# Antibody variants against a Bordetella pertussis PpiC domain

The target is the PpiC domain of a probable parvulin-type peptidyl-prolyl cis-trans isomerase from Bordetella pertussis.

Target sequence: KMEYKVRHILVEDEKTANDLLAQVKSNKNKFDDLAKKNSKDPGSAERGGDLGWAPATNYVQPFAEAVTKLKKGQLVDKPVQTQFGWHVIQVDD

Starting antibody Fv, its heavy (H:) and light (L:) chains each numbered sequentially: VH: EVTLKESGPALVKPTQTLTLTCTFSGFSLTEYLVAVGWIRQPPGKALEWLANIQLSGFKDYNPSLKNRLTISKDTSKNQVVLTMTNMDPVDTATYYCARIILGAMDVWGQGTMVTVSS VL: DIQMTQSPSSLSASVGDRVTITCLASEDIRKWLAWYQQKPGKAPKLLIYAADKLESGVPSRFSGSGSGTDYTLTISSLQPEDFATYYCQQFRKFPFTFGGGTKVEIK

A model of the two together, with the target as the first chain:
Amino acid sequence: KMEYKVRHILVEDEKTANDLLAQVKSNKNKFDDLAKKNSKDPGSAERGGDLGWAPATNYVQPFAEAVTKLKKGQLVDKPVQTQFGWHVIQVDD
Amino acid sequence: EVTLKESGPALVKPTQTLTLTCTFSGFSLTEYLVAVGWIRQPPGKALEWLANIQLSGFKDYNPSLKNRLTISKDTSKNQVVLTMTNMDPVDTATYYCARIILGAMDVWGQGTMVTVSS
Amino acid sequence: DIQMTQSPSSLSASVGDRVTITCLASEDIRKWLAWYQQKPGKAPKLLIYAADKLESGVPSRFSGSGSGTDYTLTISSLQPEDFATYYCQQFRKFPFTFGGGTKVEIK
């Protein structure tokens, strides 16, 4: 019953996701602004991509799997594809 | 099969508080990127978005109505509740609840007509 | 708030006609736009997601296009069941806003 505080940026194509991931890797402070500018998830974009606290079981399998492998403050190594597009994911806690 | 159904009073007097319940099935508000929201449509007029609630509990309100609206959820009952205070005849409309996936309302309830009059 | 200006407000057409409905946003919405069909007494039905993505079960005669502020819904060959009111909706940012609707009537 472990909960994770997760943020993400959702985009339609892998190339855009890789570019955004590279920018966040070089400066993690950019995550909030990049989410506001680029994310197609309106429910979280204006909150810097913040999805809030949830158990990993609330997420579709590829997203959930990525989340459970991340430590506090850690960013995914590669964008994660779901039926919604491509995600750049960070676990805040 | 995904369904949503609105319930609440058909008639409300001016100044009273409207409470509407959306009961849904075929999905859970614990599902990824899913929200339930409320939209209204005055007779013969365009649609107006009112509020959303997400699995995380994050809520978003139409700022023109923010001080009048409260949205809440009961995940165990698959219900979302909208409360709207200080009702006025201009609030007469069909009220819909809908499943919202990334901002688009992909499944709608049938709607419930609410008339506000003395 | 992002204002959506939809045109025309109504049109008359015959079965088989090509119908074009436009939606103009007051600012760039980056294809974060949906189209809905609504028949009298019924709830709206989602047709097009993200400007140009056809929702499952929607006939291929429906298509969407556009970018920036200008968006179009096209019905390539109008069928009897397509006479309805059509709405665009932006989901770029809150509050979500709808166009005023386009009523498509039999000529």

All structures here are computed, so read every effect on binding as a prediction rather than a measurement.

## The CDRs facing target Ser39 to Gly52

Candidate 1 is L:p.Trp32Val, in CDR-L1, where the tryptophan rests against target Ser39 and Lys40. Is it predicted to retain less affinity than the starting design?

Result: Yes, it is predicted to retain less, and the starting design remains the current lead. The variant cannot be placed reliably on the target. Valine, short and nonpolar, probably gives up the ring's contact while offering this polar loop nothing in exchange.

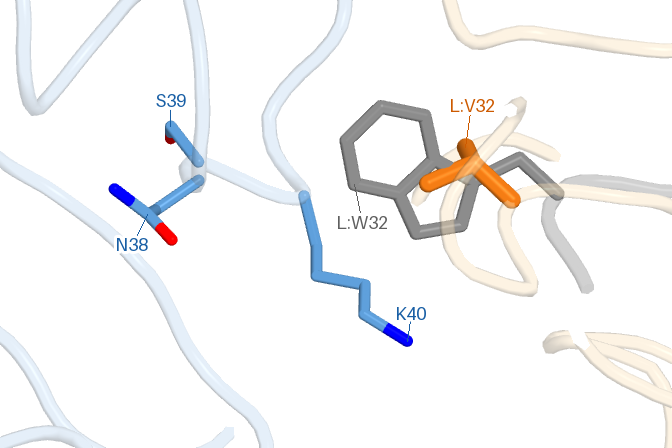
L:p.Trp32Val is shown beside target Asn38, Ser39 and Lys40, with the old side chain gray, the new one orange and target residues blue. The close-ups each come from a single predicted structure, whose polar contacts are dashed; the text follows the consensus of the predictions, so the two can differ.

Candidate 2 is H:p.Phe58Lys, in CDR-H2, where the phenylalanine lies across target Arg47, Asp50, Leu51 and Gly52. True or false: this replacement makes a weaker predicted binder?

Result: True, predicted binding becomes far weaker, and the phenylalanine stays. No dependable bound structure emerges. Lysine lacks the flat packing surface, and its positive charge may be unwelcome beside target Arg47.

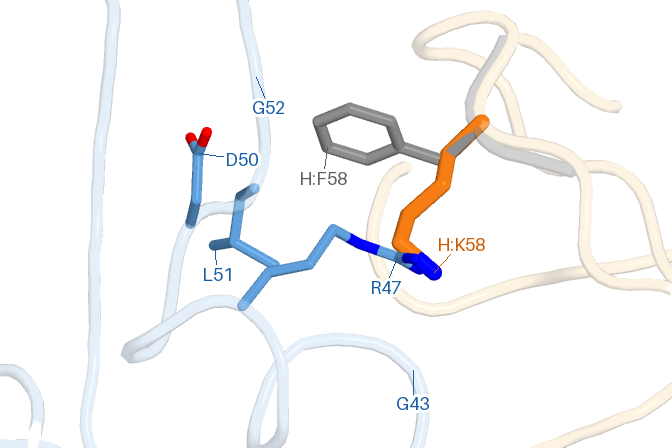
H:p.Phe58Lys is laid onto the earlier design's pose, with target Gly43, Arg47, Asp50, Leu51 and Gly52.

Candidate 3 is H:p.Leu102Ile, in CDR-H3, where the leucine nestles against target Leu10, Asp41 and Phe84. How does this alter the modelled interaction?

Result: The modelled interaction is diminished, and the leucine is kept. The new contacts are uncertain. Isoleucine matches leucine in size and nonpolar character but branches closer to the backbone, which suggests that shape matters here.

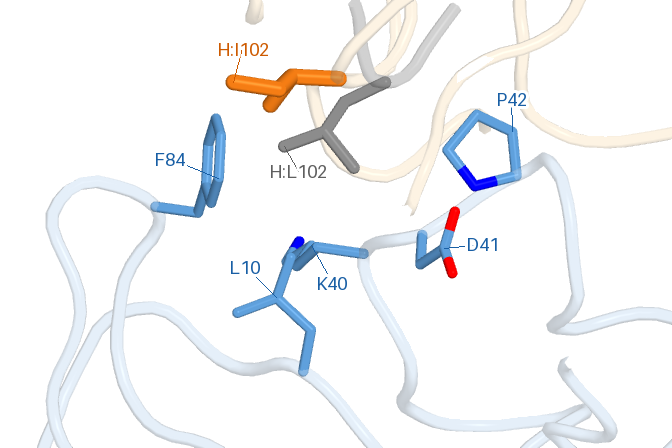
H:p.Leu102Ile appears with target Leu10, Lys40, Asp41, Pro42 and Phe84.

Candidate 4 is H:p.Gly103Met, at a CDR-H3 glycine that only grazes target Pro42. Is it expected to bind the target worse?

Result: Yes, it is expected to bind worse, so the current lead stands. The model does not settle on a placement. There may be too little room for methionine, or the loop may depend on glycine's backbone freedom.

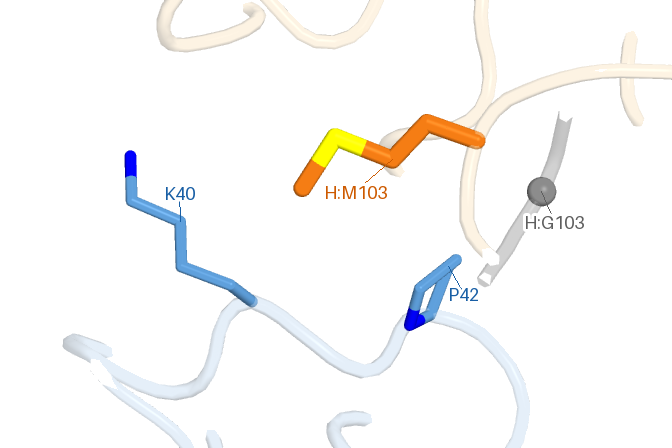
H:p.Gly103Met is shown near target Lys40 and Pro42.

Candidate 5 is H:p.Ser56Tyr, in CDR-H2, where the serine brushes Leu51 and Gly52 on a target strand. In the model, does it tighten or loosen the complex?

Result: It loosens the modelled complex and is set aside. Where the tyrosine would sit is unclear, but its rigid ring may be too bulky so close to the strand.

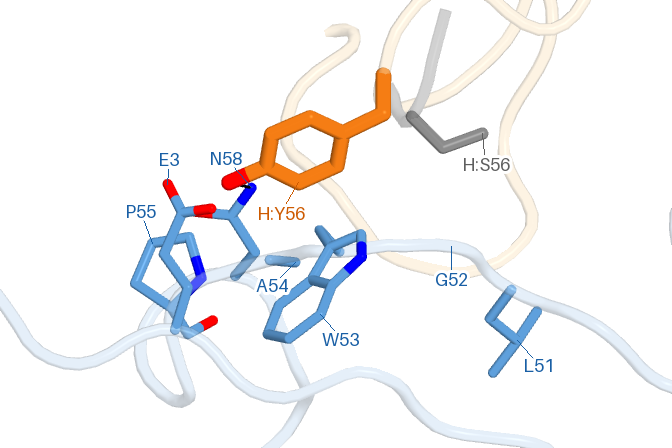
H:p.Ser56Tyr appears with target Glu3, Leu51 through Pro55, and Asn58.

Candidate 6 is H:p.Asp60Tyr + H:p.Leu102Tyr. The CDR-H2 aspartate forms a salt bridge with target Arg47, and the CDR-H3 leucine contacts target Leu10, Asp41 and Phe84. Would the pair likely compromise the antibody's hold?

Result: Yes, the predicted hold is severely compromised, and neither replacement is kept. There is no trustworthy structure to inspect. Losing the charge pair and crowding the leucine's site are both plausible causes, and their effects cannot be separated.

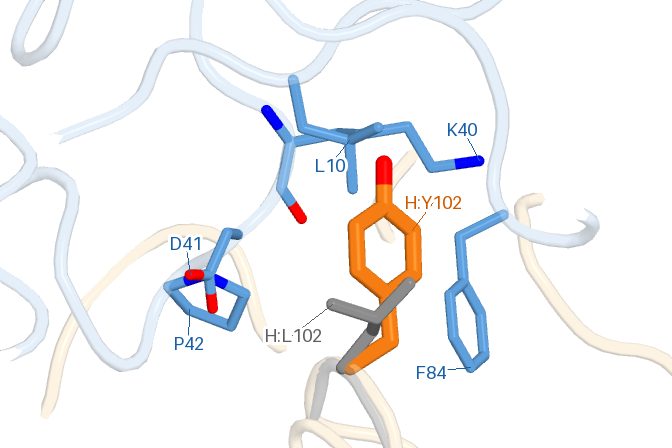
H:p.Leu102Tyr is laid onto the earlier design's pose, with target Leu10, Lys40, Asp41, Pro42 and Phe84.

Candidate 7 is L:p.Phe91Leu, in CDR-L3, where the ring makes only glancing contact with target Pro42. Does it retain less predicted affinity than the current lead?

Result: Yes, it retains far less predicted affinity and is dropped. Its placement is unresolved, and so faint an original contact does not explain the loss. The ring may instead support the neighbouring antibody loops.

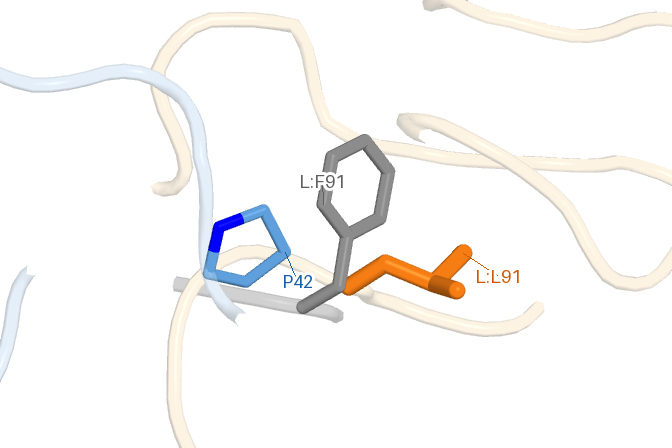
L:p.Phe91Leu is shown with target Pro42.

## Around target Phe84 and Pro42

Candidate 8 is H:p.Tyr32Phe, in CDR-H1. The tyrosine sits among target Tyr59, Val60, Phe63, Phe84 and His87, hydrogen bonds to target His8 and His87, and shares a backbone hydrogen bond with target Asn58. True or false: this replacement weakens predicted binding?

Result: False, predicted binding becomes stronger, and this candidate becomes the current lead. Phenylalanine keeps the ring contacts and the backbone bond, while the hydrogen bonds to the histidines disappear. In this largely nonpolar pocket, those bonds may not have repaid the cost of stripping water from the hydroxyl.

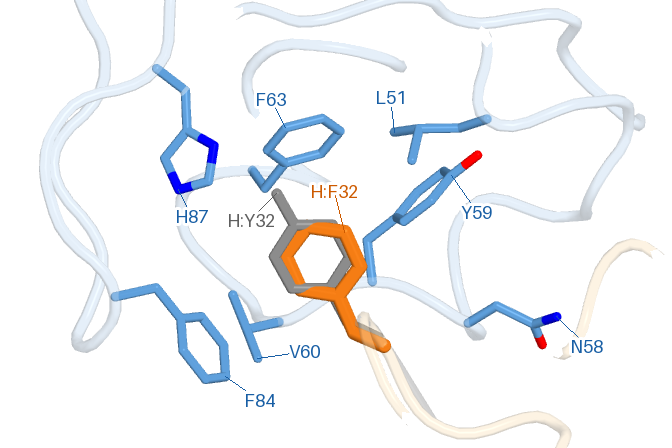
H:p.Tyr32Phe appears among target Leu51, Asn58, Tyr59, Val60, Phe63, Phe84 and His87.

Candidate 9 is H:p.Leu102Thr + L:p.Lys31Arg. The CDR-H3 leucine lies against target Leu10, Asp41 and Phe84, while the CDR-L1 lysine has no consistent target partner. How does the pair alter the computed interaction?

Result: The computed interaction is greatly diminished, and both replacements are discarded. The bound arrangement is uncertain. Threonine is smaller and more polar than leucine and branches early like isoleucine, making it the likelier cause, though the arginine could contribute.

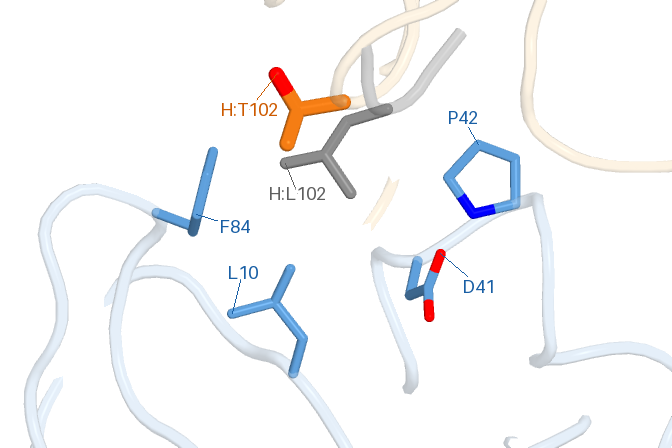
H:p.Leu102Thr is shown with target Leu10, Asp41, Pro42 and Phe84.

Candidate 10 is L:p.Phe94Ile, in CDR-L3, where the ring covers target Pro42 and Gly43. Is this variant predicted to bind worse?

Result: Yes, it is predicted to bind far worse, and the phenylalanine stays. Isoleucine finds no lasting target contact. H:Leu102 also loses target Leu10 and Asp41, and L:Phe96 loses target Pro42. Aromatic faces pack well against proline and glycine, so this ring probably helps seat the surrounding interface.

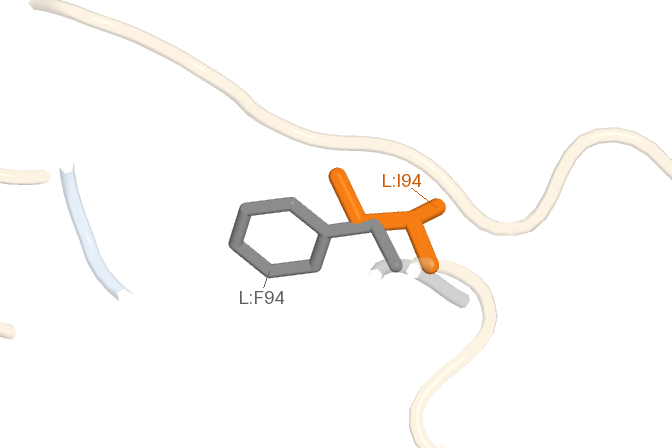
L:p.Phe94Ile is shown with the old binder laid onto the new pose and no target residue near enough to draw.

## CDR-H2 along the target strand, and CDR-L1

Candidate 11 is H:p.Leu55Trp, in CDR-H2, where the leucine leans on target Asn58. In the model, does it tighten or loosen the complex?

Result: It tightens the modelled complex greatly and joins H:p.Tyr32Phe in the current lead. Tryptophan keeps the contact with target Asn58 and also reaches Leu51, Ala54 and Tyr59. Its broad ring probably buries nonpolar surface that leucine leaves uncovered.

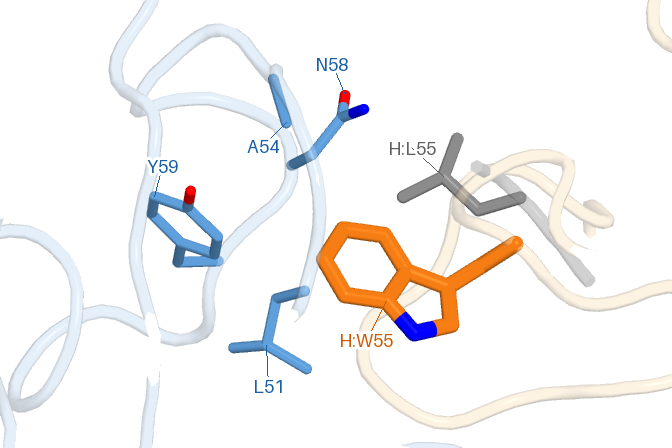
H:p.Leu55Trp appears with target Leu51, Ala54, Asn58 and Tyr59.

Candidate 12 is H:p.Ser56Thr + H:p.Phe58Leu, both in CDR-H2. The serine just reaches target Leu51, and the phenylalanine spans target Arg47, Asp50, Leu51 and Gly52. Would the pair likely compromise the antibody's hold?

Result: Yes, the predicted hold is far weaker, and neither is carried forward. Threonine still only skims target Leu51, the new leucine keeps just target Arg47, and H:Trp55 loses target Ala54. The lost packing points to the missing ring, although neither replacement is tested alone.

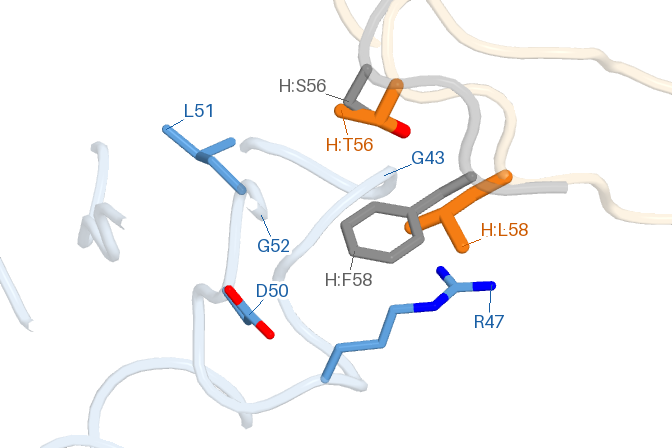
H:p.Ser56Thr + H:p.Phe58Leu is shown with target Gly43, Arg47, Asp50, Leu51 and Gly52.

Candidate 13 is H:p.Phe58Trp, enlarging that same ring over target Arg47, Asp50, Leu51 and Gly52. Does it retain less computed affinity than the current lead?

Result: Yes, it retains less computed affinity, so phenylalanine remains. Despite its size, tryptophan contacts only target Arg47, and H:Trp55 again loses target Ala54. Being aromatic seems insufficient here, as the site appears to suit phenylalanine's particular dimensions.

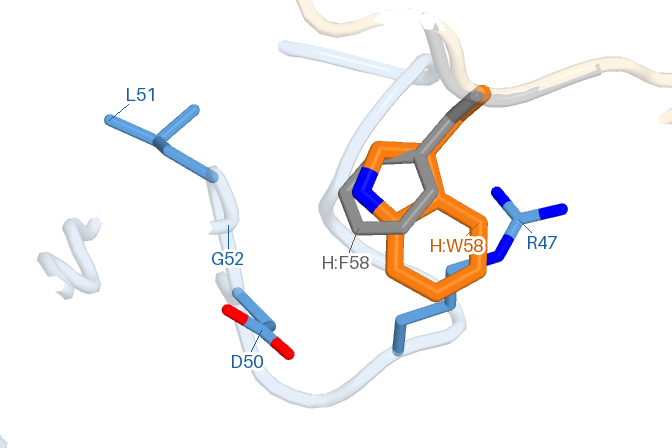
H:p.Phe58Trp appears beside target Arg47, Asp50, Leu51 and Gly52.

Candidate 14 is H:p.Ser56Asn + L:p.Trp32Asp. In the current lead, the CDR-H2 serine lightly touches target Leu51, and the CDR-L1 tryptophan lies along target Asn38, Ser39 and Lys40. Is this variant expected to bind worse?

Result: No, it is expected to bind better, and both replacements enter the current lead. H:Asn56 hydrogen bonds to the backbone of target Leu51, and L:Asp32 forms a salt bridge with target Lys40. H:Leu102 gains contact with target Pro42. L:Arg30 gains a backbone hydrogen bond to target Lys40, though their positive charges now lie close. The new polar pairings probably outweigh that repulsion and the lost ring, but neither replacement can take the credit alone.

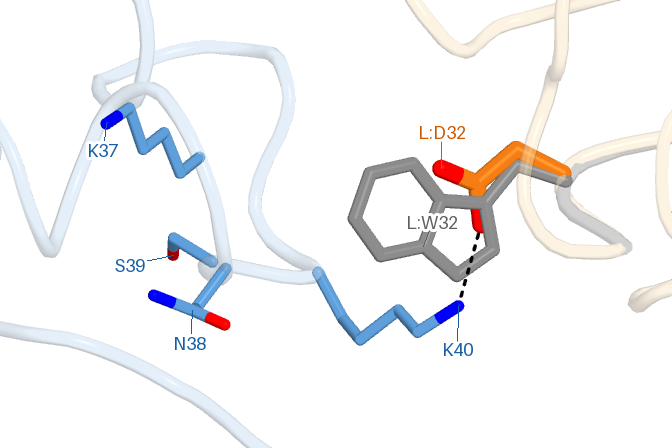
L:p.Trp32Asp is shown with target Lys37, Asn38, Ser39 and Lys40.

Candidate 15 is H:p.Asn56Arg, replacing the CDR-H2 asparagine that bonds to the backbone of target Leu51. True or false: this makes a weaker predicted binder?

Result: True, predicted binding weakens, and the asparagine is kept. Arginine bonds instead to the backbone of target Trp53 and rests on target Ala54, while H:Leu33 gains contact with target His8. However, H:Trp55 loses target Ala54, and H:Phe32 loses both its contact with target Leu51 and its backbone bond to target Asn58. The long side chain seems to gain contacts at its neighbours' expense.

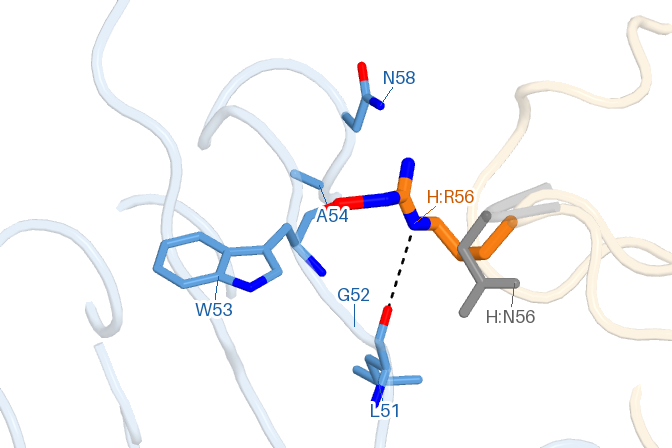
H:p.Asn56Arg appears with target Leu51, Gly52, Trp53, Ala54 and Asn58.

## The whole interface

The best design overall is candidate 14, carrying H:p.Tyr32Phe + H:p.Leu55Trp + H:p.Ser56Asn + L:p.Trp32Asp. It is predicted to bind far better than the starting design, and its interface is modelled with confidence.

Final sequence: VH: EVTLKESGPALVKPTQTLTLTCTFSGFSLTEFLVAVGWIRQPPGKALEWLANIQWNGFKDYNPSLKNRLTISKDTSKNQVVLTMTNMDPVDTATYYCARIILGAMDVWGQGTMVTVSS VL: DIQMTQSPSSLSASVGDRVTITCLASEDIRKDLAWYQQKPGKAPKLLIYAADKLESGVPSRFSGSGSGTDYTLTISSLQPEDFATYYCQQFRKFPFTFGGGTKVEIK

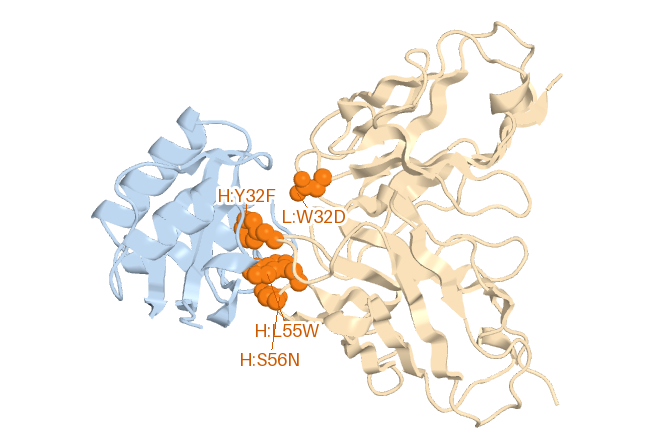
The final complex is shown with the target pale blue, the binder pale orange and the side chains that differ from the start as orange spheres.

The predictions favor aromatic side chains, each matched to its site: H:Phe32, without a hydroxyl, in the pocket around target Phe63 and Phe84; H:Trp55 across target Leu51, Ala54, Asn58 and Tyr59; H:Phe58 between target Arg47 and Gly52; and L:Phe94 over target Pro42 and Gly43. They also favor keeping H:Leu102 against target Leu10 and Phe84, along with H:Gly103 and L:Phe91, even though these two scarcely meet the target.

Around that packing, the predictions favor short polar partners: H:Asp60 for target Arg47, L:Asp32 for target Lys40, and H:Asn56 for the backbone of target Leu51. The evidence for each aspartate comes only from paired replacements. The choices to avoid, on these predictions, are tyrosine or arginine at H:56, early-branching or bulky side chains at H:102, methionine at H:103, valine at L:32, aliphatic substitutes for the rings at L:91 and L:94, and a smaller, larger or positively charged residue in place of H:Phe58.